# Designing a minibinder against riboflavin synthase subunit alpha

The target is riboflavin synthase subunit alpha from Marinilabiliaceae, or possibly one domain of it.

Target sequence: MAAEKKRKDYDIAFKGLKDGEHLFEFKLGNTFFELFEQPQVETGDLLATVKLIKSSRMMEFQFQIEGEVGTTCDRCLSNVDVPIDYEGTIYVNFGDEYDEPTEEIVVLPHEAHTFNVAEFMYEFIVVSVPIRHVHPDNEDGTPGCDPEMLEKLNEYMVDEDSFPDSEEETEDEPIDPRWDELKKLINKNNK

The binder is a 64-residue miniprotein with two helices.

Starting design: QPSRRLLKLLYKAYTRERIDWLKERNRRRAAGLDDEKSREVEADVERAPYLIQQAEMQLERLAQ

Folding the sequences together gives this model.
Amino acid sequence: MAAEKKRKDYDIAFKGLKDGEHLFEFKLGNTFFELFEQPQVETGDLLATVKLIKSSRMMEFQFQIEGEVGTTCDRCLSNVDVPIDYEGTIYVNFGDEYDEPTEEIVVLPHEAHTFNVAEFMYEFIVVSVPIRHVHPDNEDGTPGCDPEMLEKLNEYMVDEDSFPDSEEETEDEPIDPRWDELKKLINKNNK
Amino acid sequence: QPSRRLLKLLYKAYTRERIDWLKERNRRRAAGLDDEKSREVEADVERAPYLIQQAEMQLERLAQ
Repeated sequence: MAAEKKRKDYDIAFKGLKDGEHLFEFKLGNTFFELFEQPQVETGDLLATVKLIKSSRMMEFQFQIEGEVGTTCDRCLSNVDVPIDYEGTIYVNFGDEYDEPTEEIVVLPHEAHTFNVAEFMYEFIVVSVPIRHVHPDNEDGTPGCDPEMLEKLNEYMVDEDSFPDSEEETEDEPIDPRWDELKKLINKNNK
Repeated sequence: QPSRRLLKLLYKAYTRERIDWLKERNRRRAAGLDDEKSREVEADVERAPYLIQQAEMQLERLAQ
């Protein structure tokens, strides 16, 4: 609800800027992720710094995104904040219509006055989250998870030798929110 | 819905992560380790090809 007006907060108005370097900062909290429908990352606390290098014929947007996003630890199942440290660059040229010829190149219409960075920042954050995310190990190499929680999970595990084979068949489907969006897209296209 | 850009970025990231897992699996097997971490790495190696294949199939579909 409150998030729909916020997409324009991530516009960079380049038209009136002199050639050269310009810096923009964006604080990316939970309300940022609410801009996206069914986002793969729902919570976080990050700072994005965008350096615009503007020239007469093109622009270079250098991103530095750092902070943390919230996820579930794959080892102990409690919450864990995953650190994010991403650097990337988007090159912007001008043309007749919007296009993205490569992952790093965007073409804006000649009449464009702003470049919105919200979706690019979201995508950079999503790809920064590893497939497996667990509490980091301590300096001595021991697991950083709560030992009592790990022992609790072991206590609830059932000895598989005690079960009939056919009733213990487990799902092999991965649980990764980034793929749920993809599966929905496939289903819609087939209808 | 995932864009073509996000799919390409995910494919590259998952492939790199899988390579790292394979290296760690091989290191642990060579050291004779059979602890909980070694079993976790084996499971991660088995999961990753499915995710990479899904991303690849969607990229091919979007390119047609």

The site on the target combines a hydrophobic stretch (Phe124, Val126, Val127, Pro130 and Ile131) with acidic Glu103 and Glu123 and a group of charged loop residues (Asp74, Arg75, Arg132 and Asp137). All structures and effects on binding here come from a prediction model, not from measurement.

Each trial mutates the working design, the best binder so far, and is compared with it. Mutated positions always belong to the binder.

## Trial 1: Leu9→Phe and Gln58→Tyr

Is this variant likely to gain or lose affinity?

Prediction: Likely to lose affinity.

Leu9, in helix 1, packs against target Phe124 and Val127, while Gln58, in helix 2, rests on target Leu182. With both made aromatic, the model cannot place the binder reliably. Either ring may be too bulky.

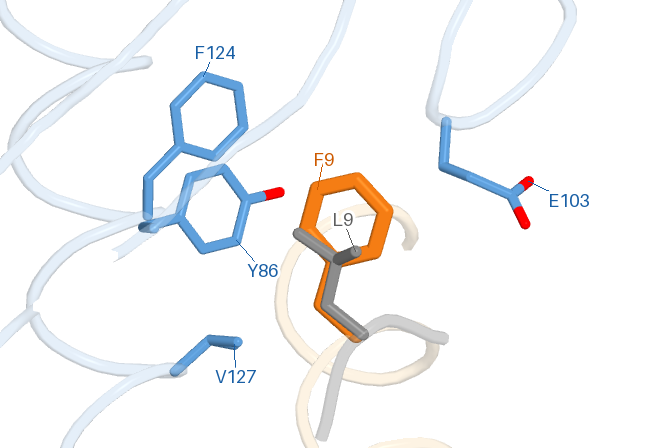
Leu9→Phe near target Glu103, Phe124 and Val127, with the old side chain gray, the new one orange and target residues blue. Dashes in these pictures mark polar contacts in a single prediction; the text counts only contacts that most of the models share.

## Trial 2: Leu9→Ile and Trp21→Glu

Are these gain-of-affinity mutations?

Prediction: No, together they sharply reduce affinity.

Trp21, in helix 1, covers target Ile131, and glutamate puts a charge in place of that broad hydrophobic face. Isoleucine moves the branch at position 9 next to the backbone. Either could contribute, and no dependable binding arrangement emerges.

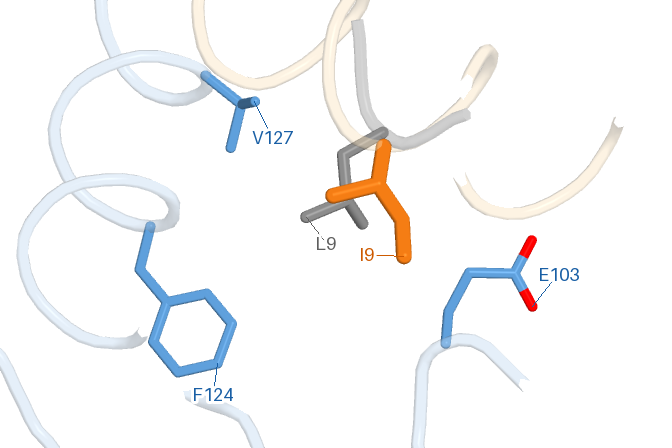
Leu9→Ile, overlaid on the earlier design's pose, with target Glu103, Phe124 and Val127.

## Trial 3: Tyr14→Leu and Arg47→His

What do these mutations do to the strength of the complex?

Prediction: They weaken it.

Tyr14, in helix 1, packs against target Ile131, Arg178 and Trp179 and hydrogen-bonds to Arg178. Leucine lacks both its ring and its hydroxyl. Histidine might ease repulsion between Arg47, in helix 2, and target Arg132, yet the variant's placement is uncertain.

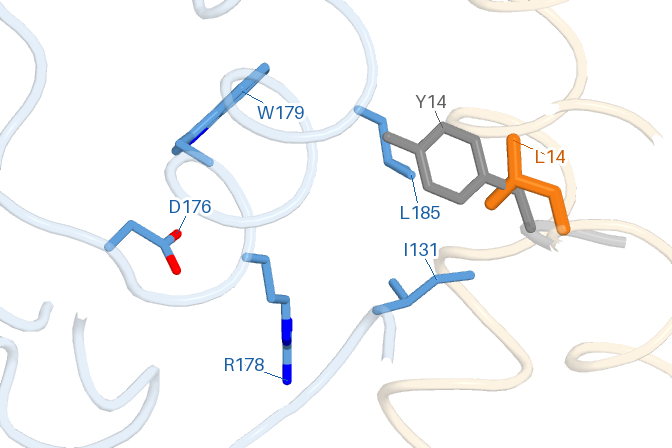
Tyr14→Leu with target Ile131, Arg178 and Trp179.

## Trial 4: Leu9→Ile and Lys37→Ala

Does this variant bind more tightly than the working design?

Prediction: No, binding is weaker.

Isoleucine again replaces the leucine facing target Phe124 and Val127. Alanine cannot form the salt bridge that Lys37, in helix 2, makes with target Asp137. The model settles on no clear complex, and either change may be responsible.

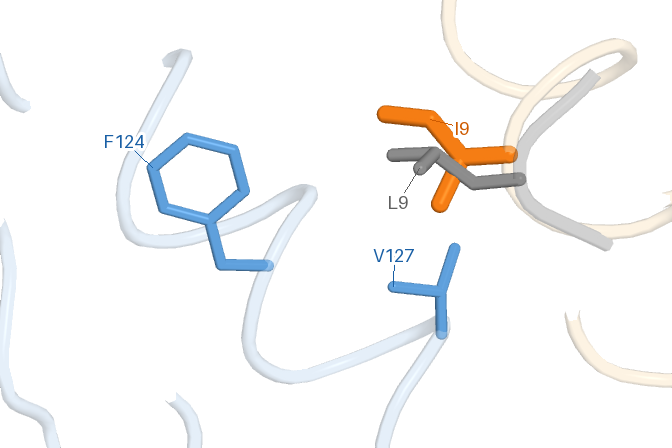
Leu9→Ile beside target Phe124 and Val127.

## Trial 5: Leu10→His and Arg47→Lys

Does this pair leave binding unchanged?

Prediction: No, binding goes down.

Leu10, in helix 1, lies against target Val127, a nonpolar partner that probably suits histidine poorly. Lysine keeps the positive charge at position 47. The new contacts cannot be read because the pose is unreliable.

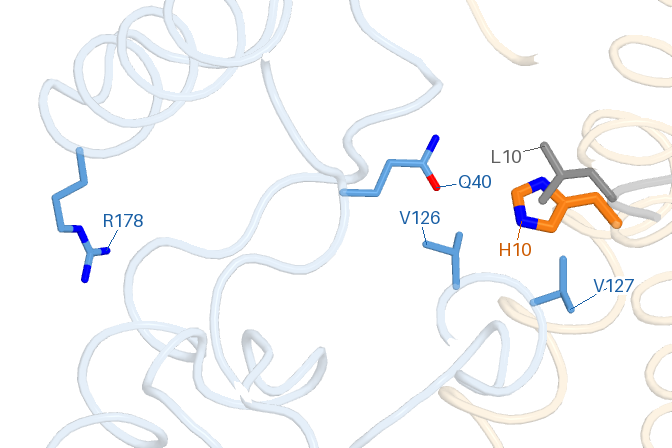
Leu10→His with target Gln40, Val126, Val127 and Arg178.

## Trial 6: Leu10→Val and Arg61→Ile

True or false: these mutations make a weaker binder.

Prediction: True, it becomes weaker.

Valine is hydrophobic but shorter than leucine, so it may pack less well on target Val127. Arg61, late in helix 2, only grazes target Asn189 before the change. The variant docks without confidence.

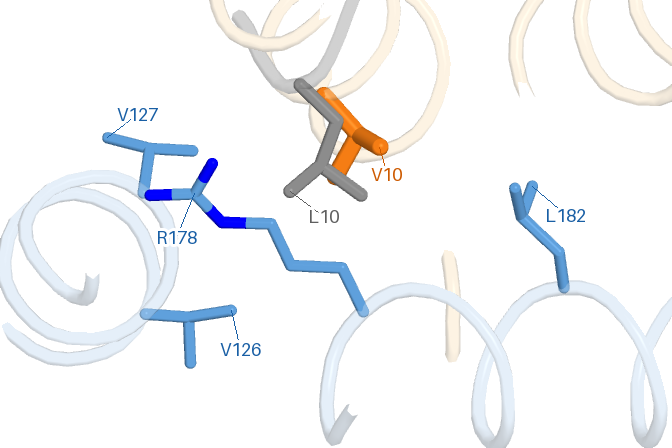
Leu10→Val near target Val126 and Val127.

## Trial 7: Lys12→Arg and Lys37→Glu

Is affinity likely to rise or fall?

Prediction: Likely to fall.

Lys12, in helix 1, forms a salt bridge with target Glu103, and arginine preserves its charge. Glutamate at position 37 reverses the charge facing target Asp137, making repulsion a plausible cause, although no trustworthy pose is available to check.

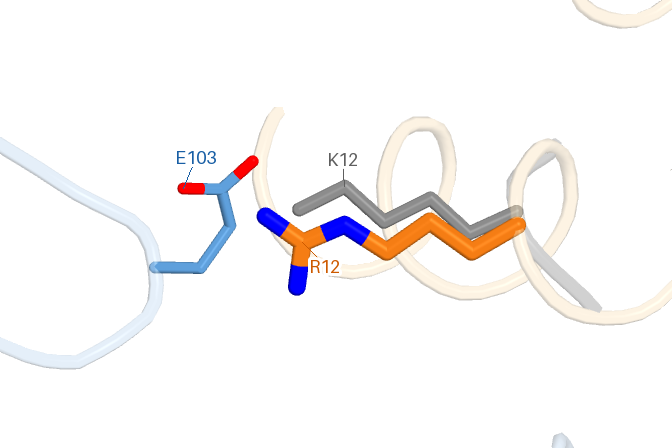
Lys12→Arg, overlaid on the earlier design's pose, with target Glu103.

## Trial 8: Leu6→Ala and Ala55→Gln

Is this a gain-of-affinity pair?

Prediction: No, it reduces affinity.

Leu6, early in helix 1, packs against target Glu123 and Val126, and alanine removes most of that side chain. Ala55, in helix 2, has no regular target partner. Lost packing is the likelier explanation, but the variant's position on the target is unresolved.

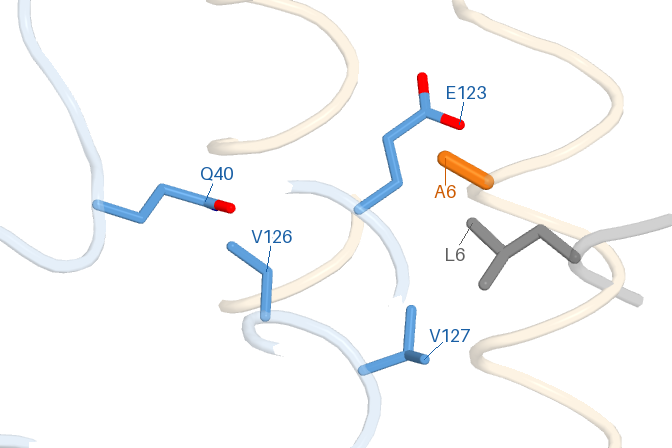
Leu6→Ala with target Glu123, Val126 and Val127.

## Trial 9: Leu10→Ile and Tyr50→Met

How does the strength of the complex respond?

Prediction: It weakens.

Tyr50, in helix 2, makes no lasting target contact, and isoleucine changes only the shape of the side chain facing target Val127. Again the docking is uncertain. Histidine, valine and isoleucine all appear in losing variants, suggesting that position 10 prefers leucine, though each comes with a second mutation.

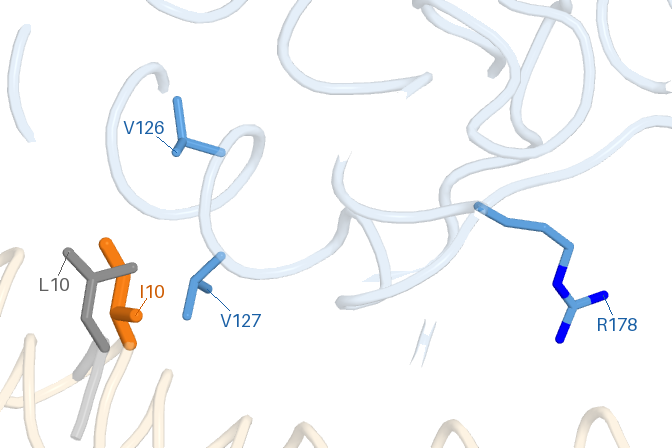
Leu10→Ile near target Val126 and Val127.

## Trial 10: Leu9→Met and Arg18→Tyr

Is binding tighter than in the working design?

Prediction: Yes, it is tighter.

Met9 keeps leucine's contacts with target Phe124 and Val127 and also reaches target Glu103 and Glu123. Its flexible, unbranched chain may fit better than phenylalanine or isoleucine. Position 18, in helix 1, has no consistent contact before or after, but its contribution cannot be excluded. The binder shifts, and its Arg5 stops packing on target Glu123. Both mutations join the working design.

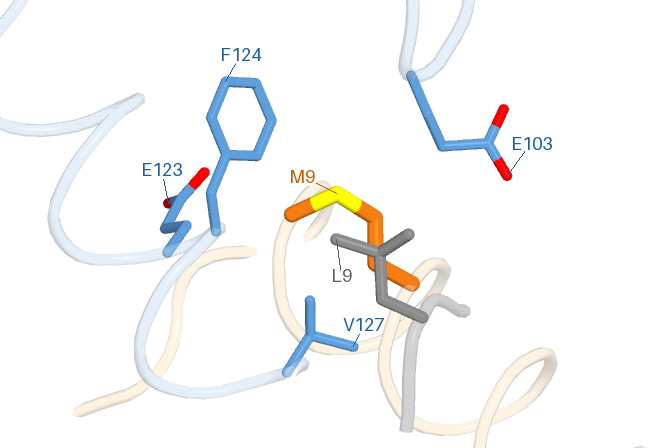
Leu9→Met with target Glu103, Glu123, Phe124 and Val127.

## Trial 11: Pro2→Met and Trp21→Phe

Does binding stay the same?

Prediction: No, it goes up substantially.

Pro2, in the N-terminal loop, now only brushes target Gln40, whereas the longer methionine packs against it. Trp21 touches target Ile131 and Arg132, while phenylalanine keeps just Ile131. A compact nonpolar ring may suit that spot, but the gain belongs to the pair. Both mutations are kept.

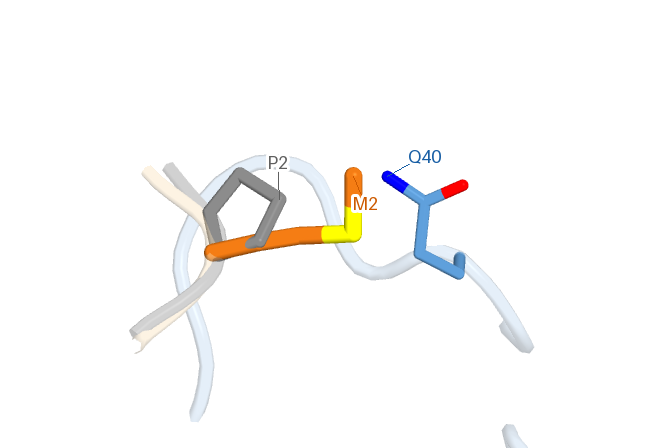
Pro2→Met beside target Gln40.

## Trial 12: Asp34→Lys, Arg47→Lys and Pro49→Ala

True or false: this combination weakens binding.

Prediction: False, it strengthens binding.

By this stage Arg47 forms a salt bridge with target Asp74. In a shifted pose, lysine keeps that bridge, packs on target Ile131 and hydrogen-bonds to its backbone. Lys47 also appears in the losing trial 5, so any benefit may depend on context.

Positions 34, in a loop, and 49, in helix 2, have no stable target contacts before or after, though replacing proline could regularize the helix. All three mutations carry forward.

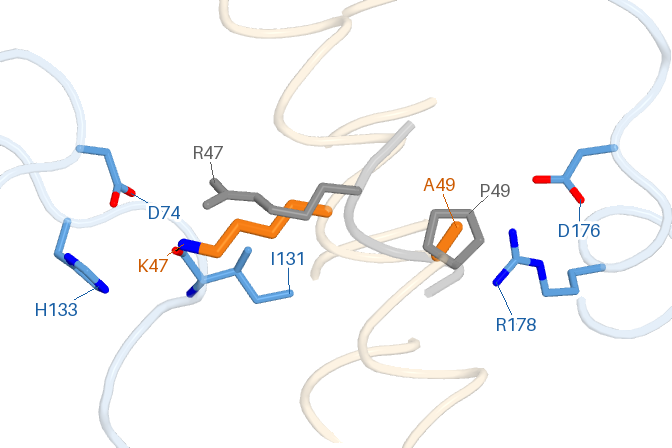
Arg47→Lys and Pro49→Ala, with the old binder overlaid on the new pose, near target Asp74, Ile131 and His133.

## Trial 13: Glu17→Gln and Lys23→Ala

Is this variant likely to gain or lose affinity?

Prediction: Likely neither; affinity probably holds.

Glu17, in helix 1, packs on target Pro130 and Ile131 and hydrogen-bonds to the Ile131 backbone. Glutamine loses Pro130 as the binder shifts but keeps both Ile131 interactions, suggesting the charge is dispensable. Position 23, in the same helix, engages no target residue consistently. The working design stays.

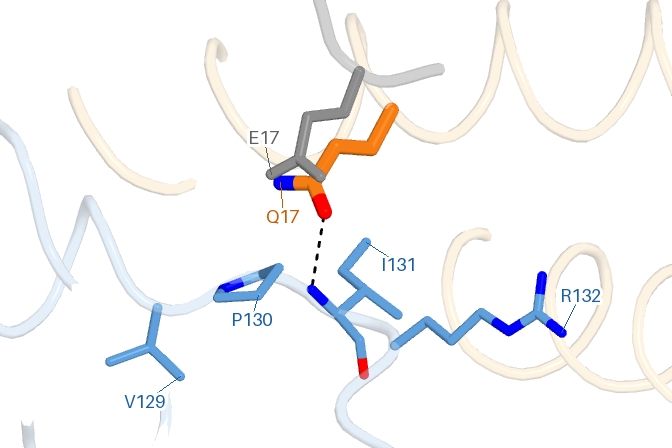
Glu17→Gln with target Pro130 and Ile131.

## Trial 14: Phe21→Tyr, Asp44→Glu and Glu56→Ser

Do these mutations improve affinity?

Prediction: No, they reduce it.

Tyr21 still packs on target Ile131. In helix 2, Glu44 retains aspartate's packing and salt bridge with target Arg132, and position 56 has no steady partner either way. These contacts do not explain the decline. However, the pose moves and binder Lys37 loses its bridge to target Asp137, which may matter. The mutations are discarded.

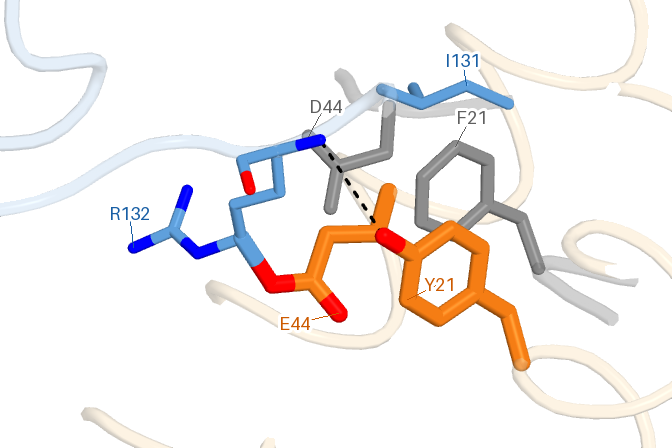
Asp44→Glu and Phe21→Tyr with target Ile131 and Arg132.

## Trial 15: Met9→Lys and Glu40→Gln

What does this pair do to the strength of the complex?

Prediction: Nothing notable.

As the pose shifts, position 9 trades packing on target Glu103, Glu123 and Phe124 for a salt bridge with Glu123 and packing on Val127. Like methionine, lysine is long and unbranched. Binder Glu40, in helix 2, bridges target Arg75 and Arg132, while glutamine only packs on Arg132. Gains and losses may cancel. Neither mutation is kept.

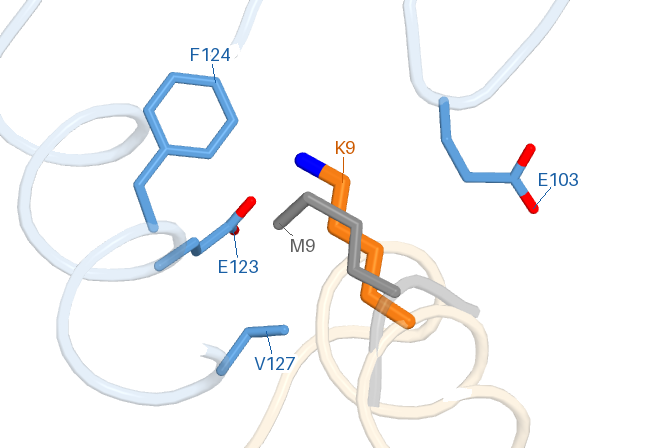
Met9→Lys with target Glu103, Glu123, Phe124 and Val127.

## Trial 16: Glu17→Gln and Leu22→Ile

Does this variant bind more tightly than the working design?

Prediction: No, binding is essentially unchanged.

Gln17 again gives up target Pro130 while preserving the packing and backbone hydrogen bond at target Ile131. Neither residue at position 22, in helix 1, holds a target contact. The binder moves, bringing its Lys37 near the like-charged target Arg75. The working design stands.

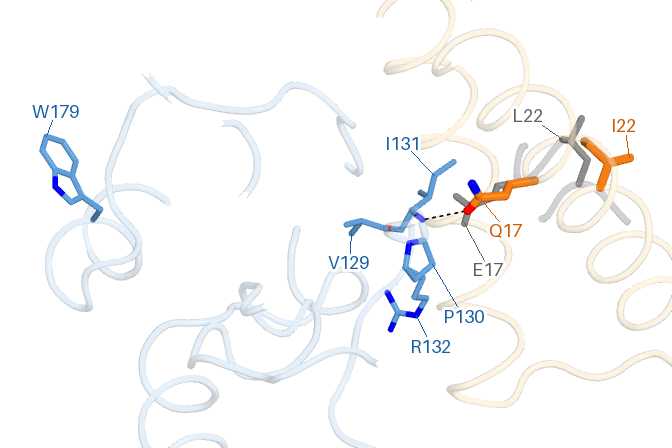
Glu17→Gln and Leu22→Ile with target Pro130, Ile131 and Arg132.

## The overall best design

The best design comes from trial 12 and carries Pro2→Met, Leu9→Met, Arg18→Tyr, Trp21→Phe, Asp34→Lys, Arg47→Lys and Pro49→Ala. It is predicted to bind far better than the start, with a confidently modelled interface in which Tyr18 now packs on target Leu182.

Final design: QMSRRLLKMLYKAYTREYIDFLKERNRRRAAGLKDEKSREVEADVEKAAYLIQQAEMQLERLAQ

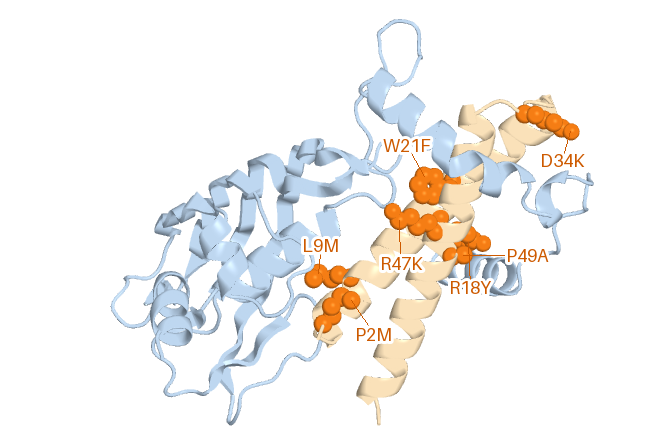
The final complex, with the target pale blue, the binder pale orange and side chains that differ from the start as orange spheres.

## What this target wants from a binder

Because mutations come in groups, the preferences at single positions are inferences.

The predictions favor hydrophobic packing along helix 1: leucines at binder positions 6 and 10 against target Val126 and Val127, and a flexible chain such as methionine at 9, by target Phe124. Nearby, binder Met2 rests on target Gln40.

Target Ile131 is the hub, surrounded by binder Tyr14, Glu17, Phe21, Lys47 and Leu51. The predictions favor aromatic rings at 14 and 21, and either glutamate or glutamine at 17 to hydrogen-bond with the target backbone.

Complementary charges complete the modelled interface. Binder Arg5 pairs with target Glu100 and Glu123, and binder Lys12, Lys37 and Lys47 with target Glu103, Asp137 and Asp74, respectively. Binder Glu40 and Asp44 meet target Arg132, although neutralizing position 40 is tolerated alongside Met9→Lys.

The predictions argue against shrinking Leu6, replacing Leu10 or Tyr14, putting phenylalanine or isoleucine at 9, placing an acid at 21, and removing or reversing the positive charge at 37.